Side-chain changes in a minibinder against a Bacillales general stress protein

The surface that this binder covers on its target, a general stress protein from Bacillales, is formed by two helices and nearby loops. It is rich in glutamate and glutamine, with valine and phenylalanine side chains among the polar ones. The binder, 81 residues long, meets it with its second and third helices. All structures and shifts in binding described here are computed predictions, untested by experiment.

Target sequence: MQQVTTEQEIEQAFVQHEKVFVFKNSTTCPISEAAFEELKAFDEANDTGIPVYYLHVQDSRSLSNWVADEWSIKHESPQALLLKEFDVVWSKSHYDIKKDSLLDAARA

Starting binder sequence: GEERMRELLRVVRAIVRDVAERELRRAKRSEWKQIKINAYNRIQKIIRAYASSKEEYRRYKRGVLRLMRKVFSAYEAEIDQ

Predicted structure:
């Protein structure tokens, strides 16, 4: 999985991929730490070729706001999004972010 | 609106086909990602020149990205045969 800090990095992914995971991480929140560990476990098990991106909300606030605005999705942190072209086709937040739910979304 | 979108897509298709024929076909597969990213960065400037509003920019960008994926994927599949 790869950290992103710019809108261009996310947009450029869609030149090659139809679907992209984006994870919003809060570096000051134990719930987010737990969700990030689930994301890491998912990324290790991910056999779908769907790229996995994360951003740190505290360090990339404008990017986080842009994602919420561009895909018309309420900001939450932690938040995991599966983006298909220009739609959010799956989202989970907080304690709902689990390795198995991420794998299920990736394989659906 | 619609007429400007069609004109934009025509211009972009020509650029993408040229990139695919002259750069993608002759490159190692490890170079394909960067070639496509470079092409998008050039085309993004064209999208901005065509769009008169944020909503038009989003709509044009969506159409362009879909077109680029379709054309590049077709060439990649042909090369891999």
């Amino acid at each position: 999985m790869q950290q992103v800090t710019t809108e261009q990095e996310i947009e450029q992914a869609f030149v090659q991929h139809e679907k992209v995971f984006v994870f919003k991480n809060s570096t000051t929140c134990p719930i987010s730490e737990a969700a990030f560990e689930e994301l890491k476990a998912f990324d290790e098990a991910n056999d779908t070729g769907i790229p996995v991106y994360y951003l740190h909300v505290q360090d990339s606030r404008s990017l986080s706001n842009w994602v919420a605005d561009e895909w018309s999705i309420k900001h939450e942190s932690p938040q995991a999004l599966l983006l298909k072209e220009f739609d959010v086709v799956w989202s989970k937040s907080h304690y709902d972010i689990k390795k198995d739910s991420l794998l299920d979304a990736a394989r659906a | 609106g619609e007429e400007r979108m069609r004109e934009l897509l025509r211009v972009v298709r020509a650029i993408v086909r040229d990139v695919a024929e002259r750069e993608l076909r002759r490159a190692k597969r490890s170079e394909w990602k960067q070639i496509k990213i470079n092409a998008y960065n050039r085309i993004q400037k064209i999208i901005r020149a065509y769009a008169s509003s944020k909503e038009e920019y989003r709509r044009y960008k969506r159409g362009v990205l879909r077109l680029m994926r379709k054309v590049f994927s077709a060439y990649e599949a042909e090369i891999d045969q």

At the start, binder helix 2 lies along target E11, Q12, V15 and Q16, while helix 3 reaches from that stretch to target D69, E70, E85 and F86. Residues belong to the binder unless marked as the target's. Each mutant is made from, and compared with, the best design so far, called the incumbent.

The mutant carrying K33S, K36E and R62E ranks worse than the start. Both helix 2 lysines had rested against target Q16, and R62 in helix 3 against target F86, but the mutant cannot be placed reliably. Trading positive charge for negative may be unfavorable on this acidic surface, though no single change can be blamed.

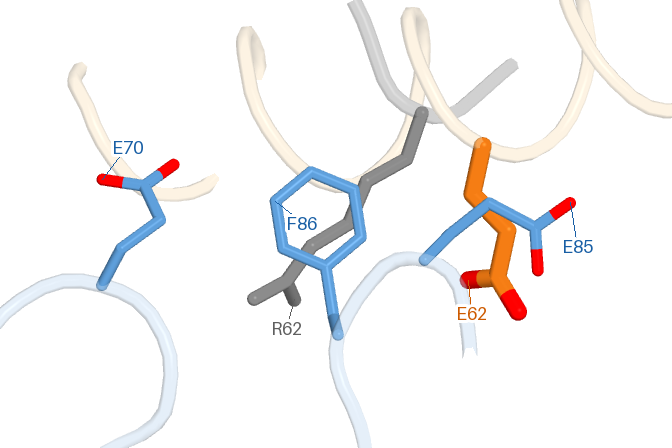
R62E near target E70, E85 and F86, with the old side chain gray, the new one orange and target residues blue. Only one of the repeated predictions is pictured each time, with dashes for its possible hydrogen bonds; the discussion ignores those that don't recur across predictions.

Q44D with R59E gives a predicted gain and becomes the incumbent. Q44 in helix 2 had hydrogen-bonded to target E11, whereas aspartate finds no lasting partner. Position 59 in helix 3 has none before or after, so the contacts do not explain the gain.

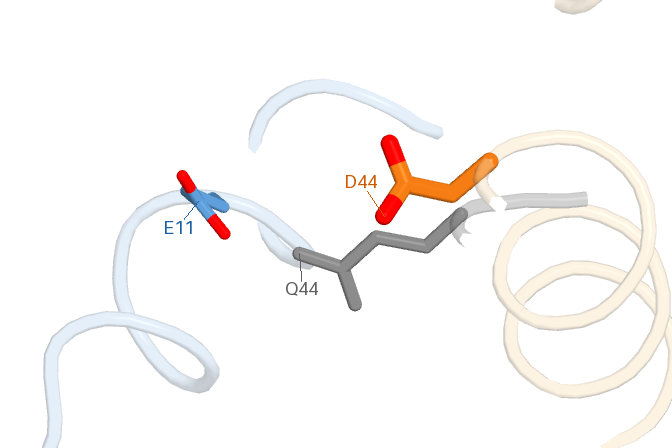
Q44D beside target E11.

Together, K36Y, M68K and R69K rank far worse. In helix 3, R69 had hydrogen-bonded to the backbone of target F14, lain along target V15 to E18 and formed a salt bridge with target E85. K36 had met target Q16, and M68 had grazed target V15. Lysine may be unable to cover the same ground as arginine, but the mutant's binding geometry is too uncertain to tell.

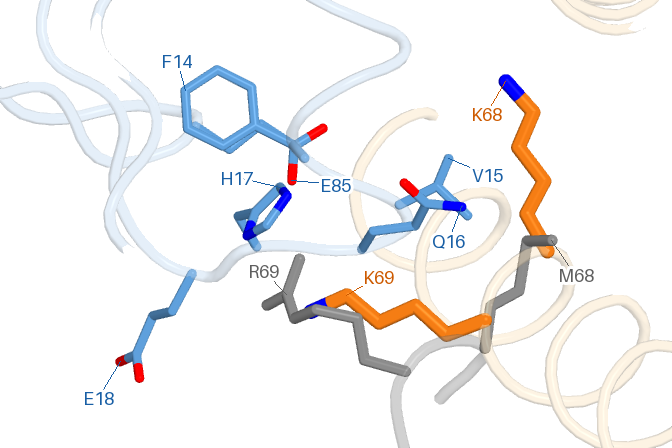
R69K and M68K with target F14 to E18 and E85.

R58V and K61A bring a large predicted loss. Both original helix 3 residues touched target F86 and made salt bridges, R58 with target E70 and K61 with target E11. No dependable complex emerges for the mutant, but its short, neutral side chains could not preserve those charge pairs.

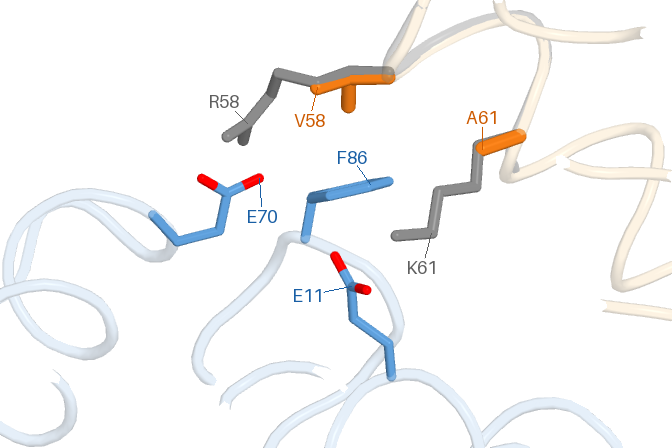
K61A and R58V laid onto the earlier design's pose, with target E11, E70 and F86.

R58V alone is predicted to bind worse. Valine only brushes target E70 and F86, giving up arginine's salt bridge and hydrogen bond to the side chain and backbone of target E70. This suggests that position 58 needs reach and a polar tip. Since the loss is smaller than for the preceding pair, K61 probably contributes as well.

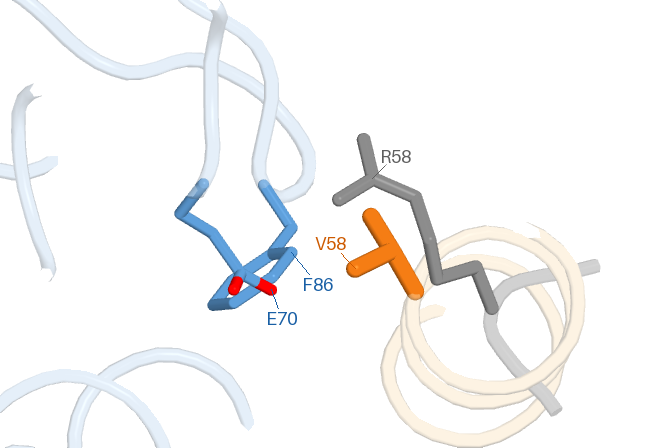
R58V beside target E70 and F86.

Combining K54Y with R58K ranks worse. In helix 3, tyrosine gains a hydrogen bond to target E70, which K54 had scarcely reached. K58 stays against target F86 but lacks arginine's polar links to target E70. The new bond may not make up for those lost, although the two effects are not separated.

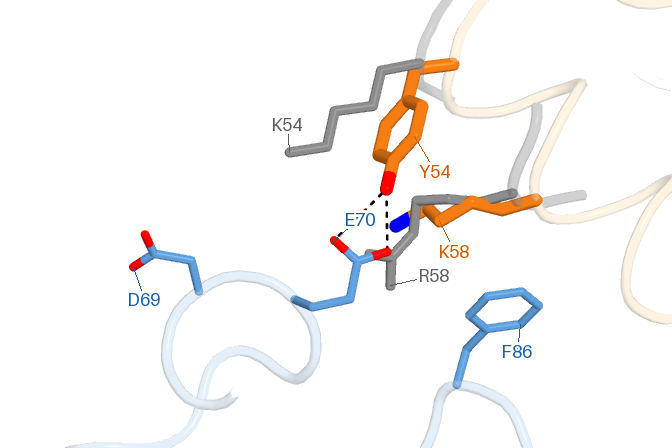
R58K and K54Y with target D69, E70 and F86.

R69Y produces a large predicted gain and is carried forward. Tyrosine lies against target Q16, H17 and E18, without arginine's bonds to the backbone of target F14 and to target E85. Elsewhere, R62 and R66 gain hydrogen bonds to the backbone of target E70 and E85 respectively, M68 settles against target V15, and L65 leaves target F14. A broad, rigid ring may suit this junction of helix and loop, letting helix 3 sit more favorably.

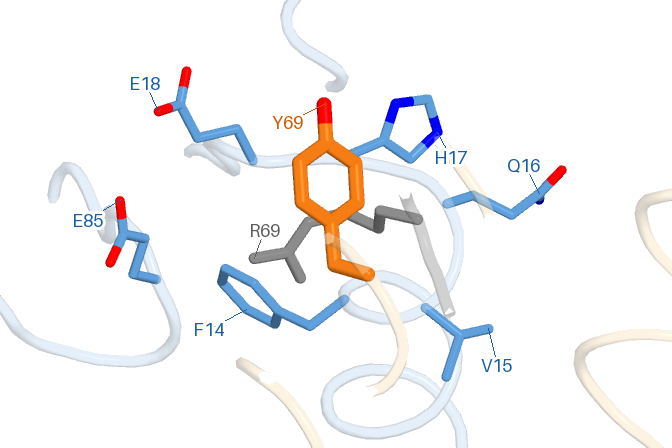
R69Y with target F14 to E18 and E85.

The mutant with K36E, Y57K and M68R ranks far worse than this new incumbent. K36 and M68 had both leaned on target V15, while Y57 in helix 3 skimmed target E11. The new contacts cannot be assigned with confidence. Plausible costs are a charged group replacing methionine beside the valine and an added acid facing an acidic target.

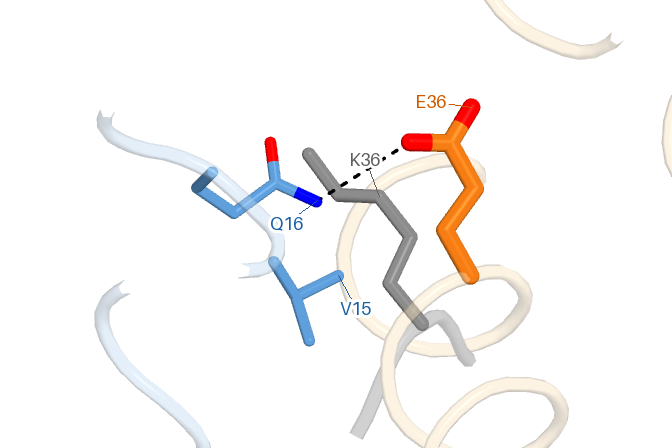
K36E near target V15 and Q16.

On its own, R58K leaves the ranking essentially unchanged, and the incumbent stays. Lysine keeps touching target E70 and exchanges the salt bridge for a hydrogen bond to the backbone of target D69, while R62 loses its bond to the backbone of target E70. In this background, either long, basic residue appears to serve.

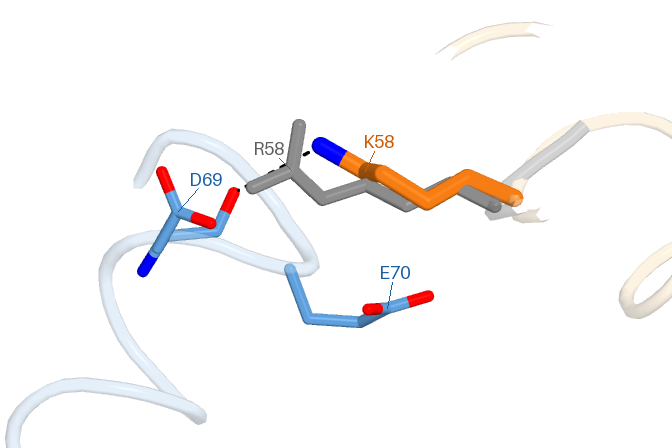
R58K beside target D69 and E70.

A large predicted loss follows from Y40R with R62H. In helix 2, R40 retains tyrosine's contact with target E11 and V15 and adds a salt bridge to the glutamate. H62 still meets target E70 and F86, hydrogen-bonding to the former, but lacks arginine's salt bridge and backbone bonds. N41 also loses its hydrogen bond to target Q12, and M68 its contact with target V15. A new charge pair thus need not improve the whole interface.

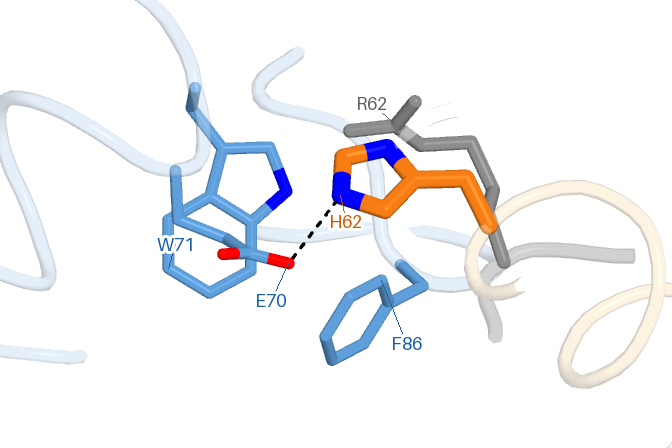
R62H with target E70, W71 and F86.

D44Q, K45P and R58K together rank better, and all three pass into the incumbent. Where aspartate had no regular partner, Q44 hydrogen-bonds to target Q8 and E11, and Y40 gains a bond to target E11. Position 45 in helix 2 remains off the interface, and K58 behaves as it did alone. Glutamine's amide is a plausible contributor, but an effect of proline cannot be excluded, and the reverse change, Q44D, was also part of a predicted gain.

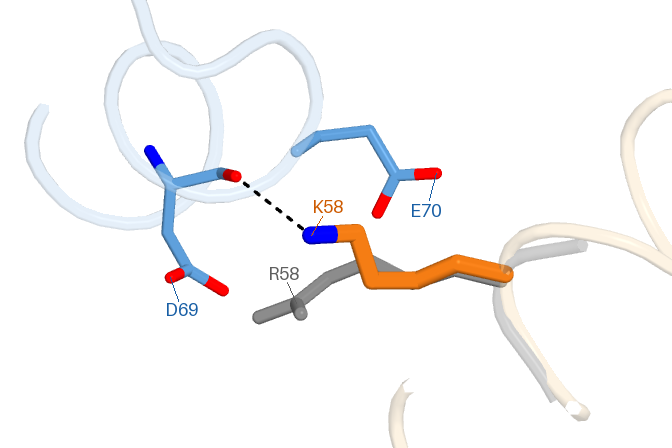
R58K with target D69 and E70.

With K36A, K54L and R66M, the design is predicted to bind worse. Alanine keeps contact with target V15 and adds target Q16, but leucine forfeits the salt bridge from K54 to target D69. M66 in helix 3 touches target E85 without arginine's backbone hydrogen bond. R62 picks up such a bond, and L65 and Y69 gain contact with target F14 and V15 respectively. These additions may fail to offset the removal of three positive charges.

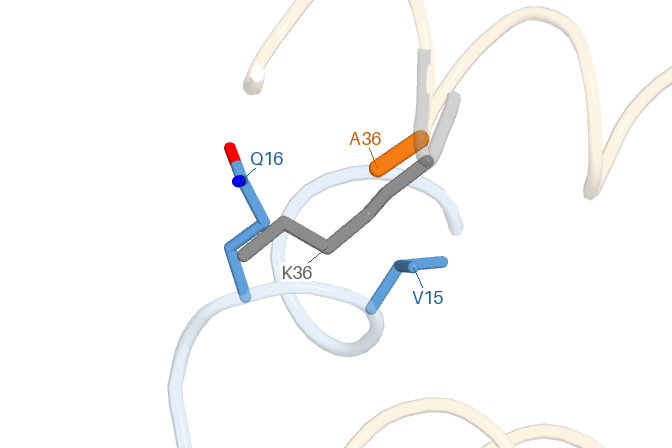
K36A beside target V15 and Q16.

K36E paired with Y69M ranks far worse. Position 36 trades contact with target V15 for a hydrogen bond to target Q16. Methionine reaches target V15 and E18 but gives up the ring's contact with target Q16 and H17, and L65 parts from target E11. The missing ring, the reversed charge or both could be responsible.

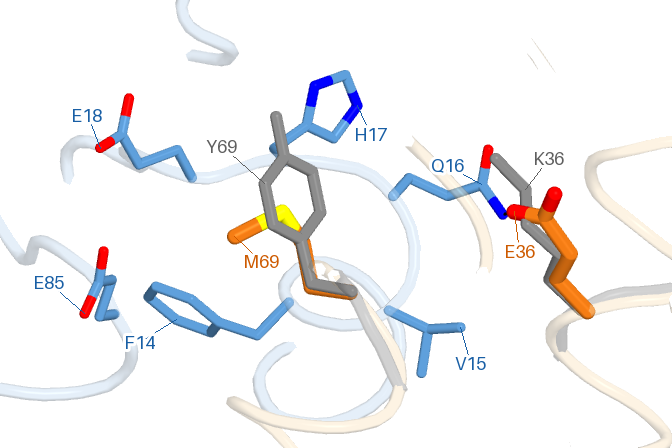
Y69M and K36E with target F14 to E18 and E85.

For Q44R with M68D, the predicted loss is large. Arginine replaces glutamine's hydrogen bonds to target Q8 and E11 with a salt bridge to the latter. Aspartate loses methionine's hold on target V15, and L65 again leaves target E11. A short, charged side chain is a poor partner for valine, which may account for part of the loss.

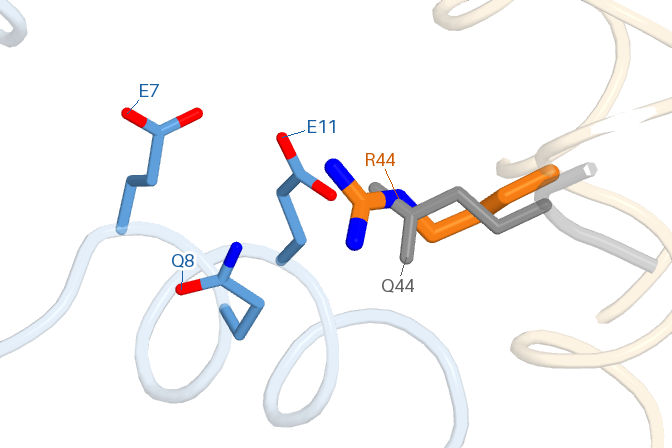
Q44R near target E7, Q8 and E11.

The R62L and Y69T mutant is predicted to bind far worse. R62 had rested on target F86 and Y69 on target Q16 to E18, and no trustworthy arrangement is found without them. Threonine is probably too small to replace the ring, though leucine also removes a positive charge.

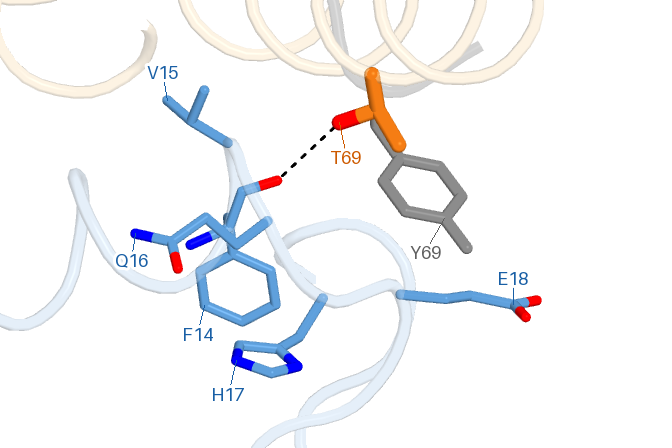
Y69T with target F14 to E18.

K58R with Y69L ranks worse. Arginine regains its salt bridge to target E70 in place of lysine's bond to the backbone of target D69. Leucine meets target Q16 to E18, as tyrosine did, while L65 loses target E11. Because the two basic residues ranked alike when exchanged alone at 58, Y69L is the likelier cause: a branched side chain may fit the same neighbors less well than a flat ring.

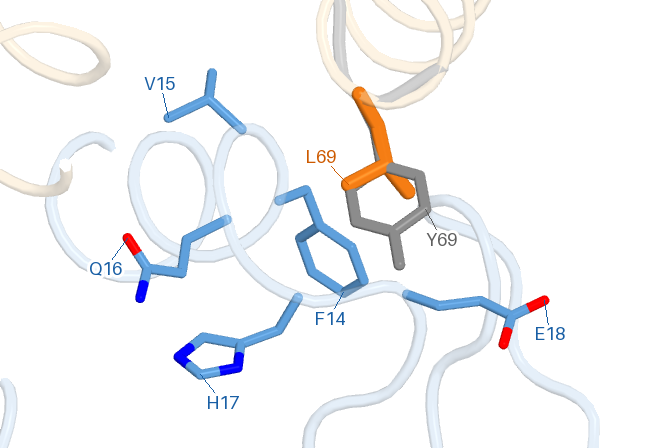
Y69L with target F14 to E18.

K33R, Q44F and L65F amount to a large predicted loss. In helix 3, F65 adds target F14 and V15 to leucine's contacts with target E11 and F86, and R62 reaches target D87. However, F44 loses glutamine's bonds to target Q8 and E11, and contact from position 33 to target Q16 fades. N41 also loses its bond to target Q12, and K61 its close fit against target E11. The added hydrophobic bulk may come at the expense of polar contacts along this target helix.

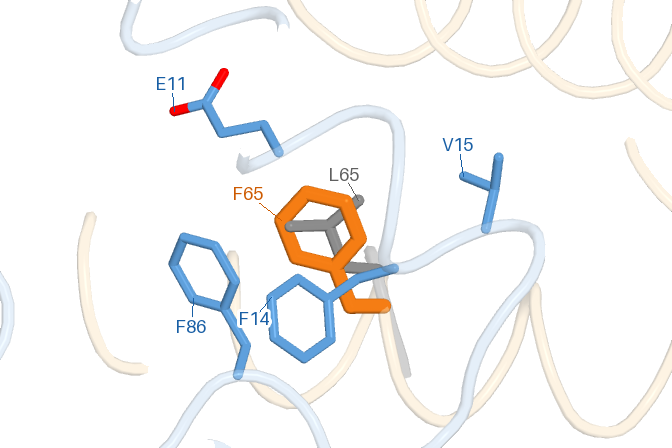
L65F among target E11, F14, V15 and F86.

I37V with K54Q ranks about level with the incumbent, which is retained. In helix 2, valine preserves isoleucine's contact with target Q12. Glutamine drops the salt bridge to target D69, and L65 loses contact with target E11, suggesting that neither interaction is essential.

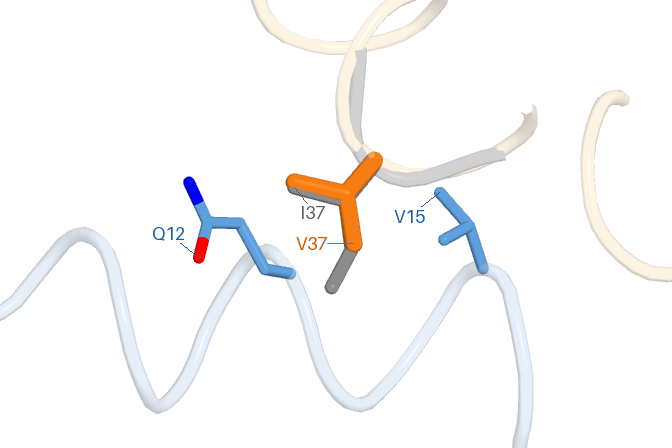
I37V beside target Q12 and V15.

The best design overall is the incumbent formed by D44Q, K45P and R58K. With position 44 back at glutamine, it differs from the start by K45P, R58K, R59E and R69Y. It ranks far better than the start, and its interface is predicted with confidence.

Final binder sequence: GEERMRELLRVVRAIVRDVAERELRRAKRSEWKQIKINAYNRIQPIIRAYASSKEEYKEYKRGVLRLMYKVFSAYEAEIDQ

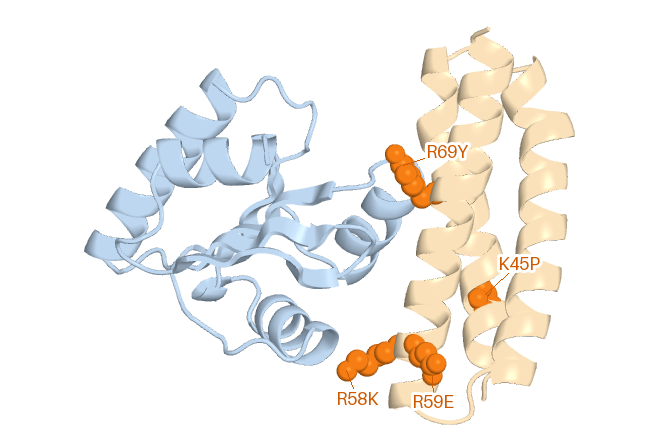
The final complex, with the target pale blue, the binder pale orange and side chains that differ from the start as orange spheres.

Against this target, the predictions most clearly favor tyrosine at binder position 69, lying over target Q16 to E18. They also favor long, basic side chains along helix 3: lysine or arginine at 58 beside target E70 and, on the less direct evidence of combined changes, K61 between target E11 and E70, with R62 and R66 by target F86 and E85. The best model surrounds target V15 with K36, Y40 and M68, sets L65 against target F86, and uses Y40, N41 and Q44 to hydrogen-bond with the target helix bearing Q8, E11 and Q12. Positions 37 and 54 appear more tolerant.

The predictions disfavor shortening position 58 to valine. They also count against replacing the tyrosine at 69, placing a charge at 68 or putting glutamate at 36, although each of these appears only alongside other changes.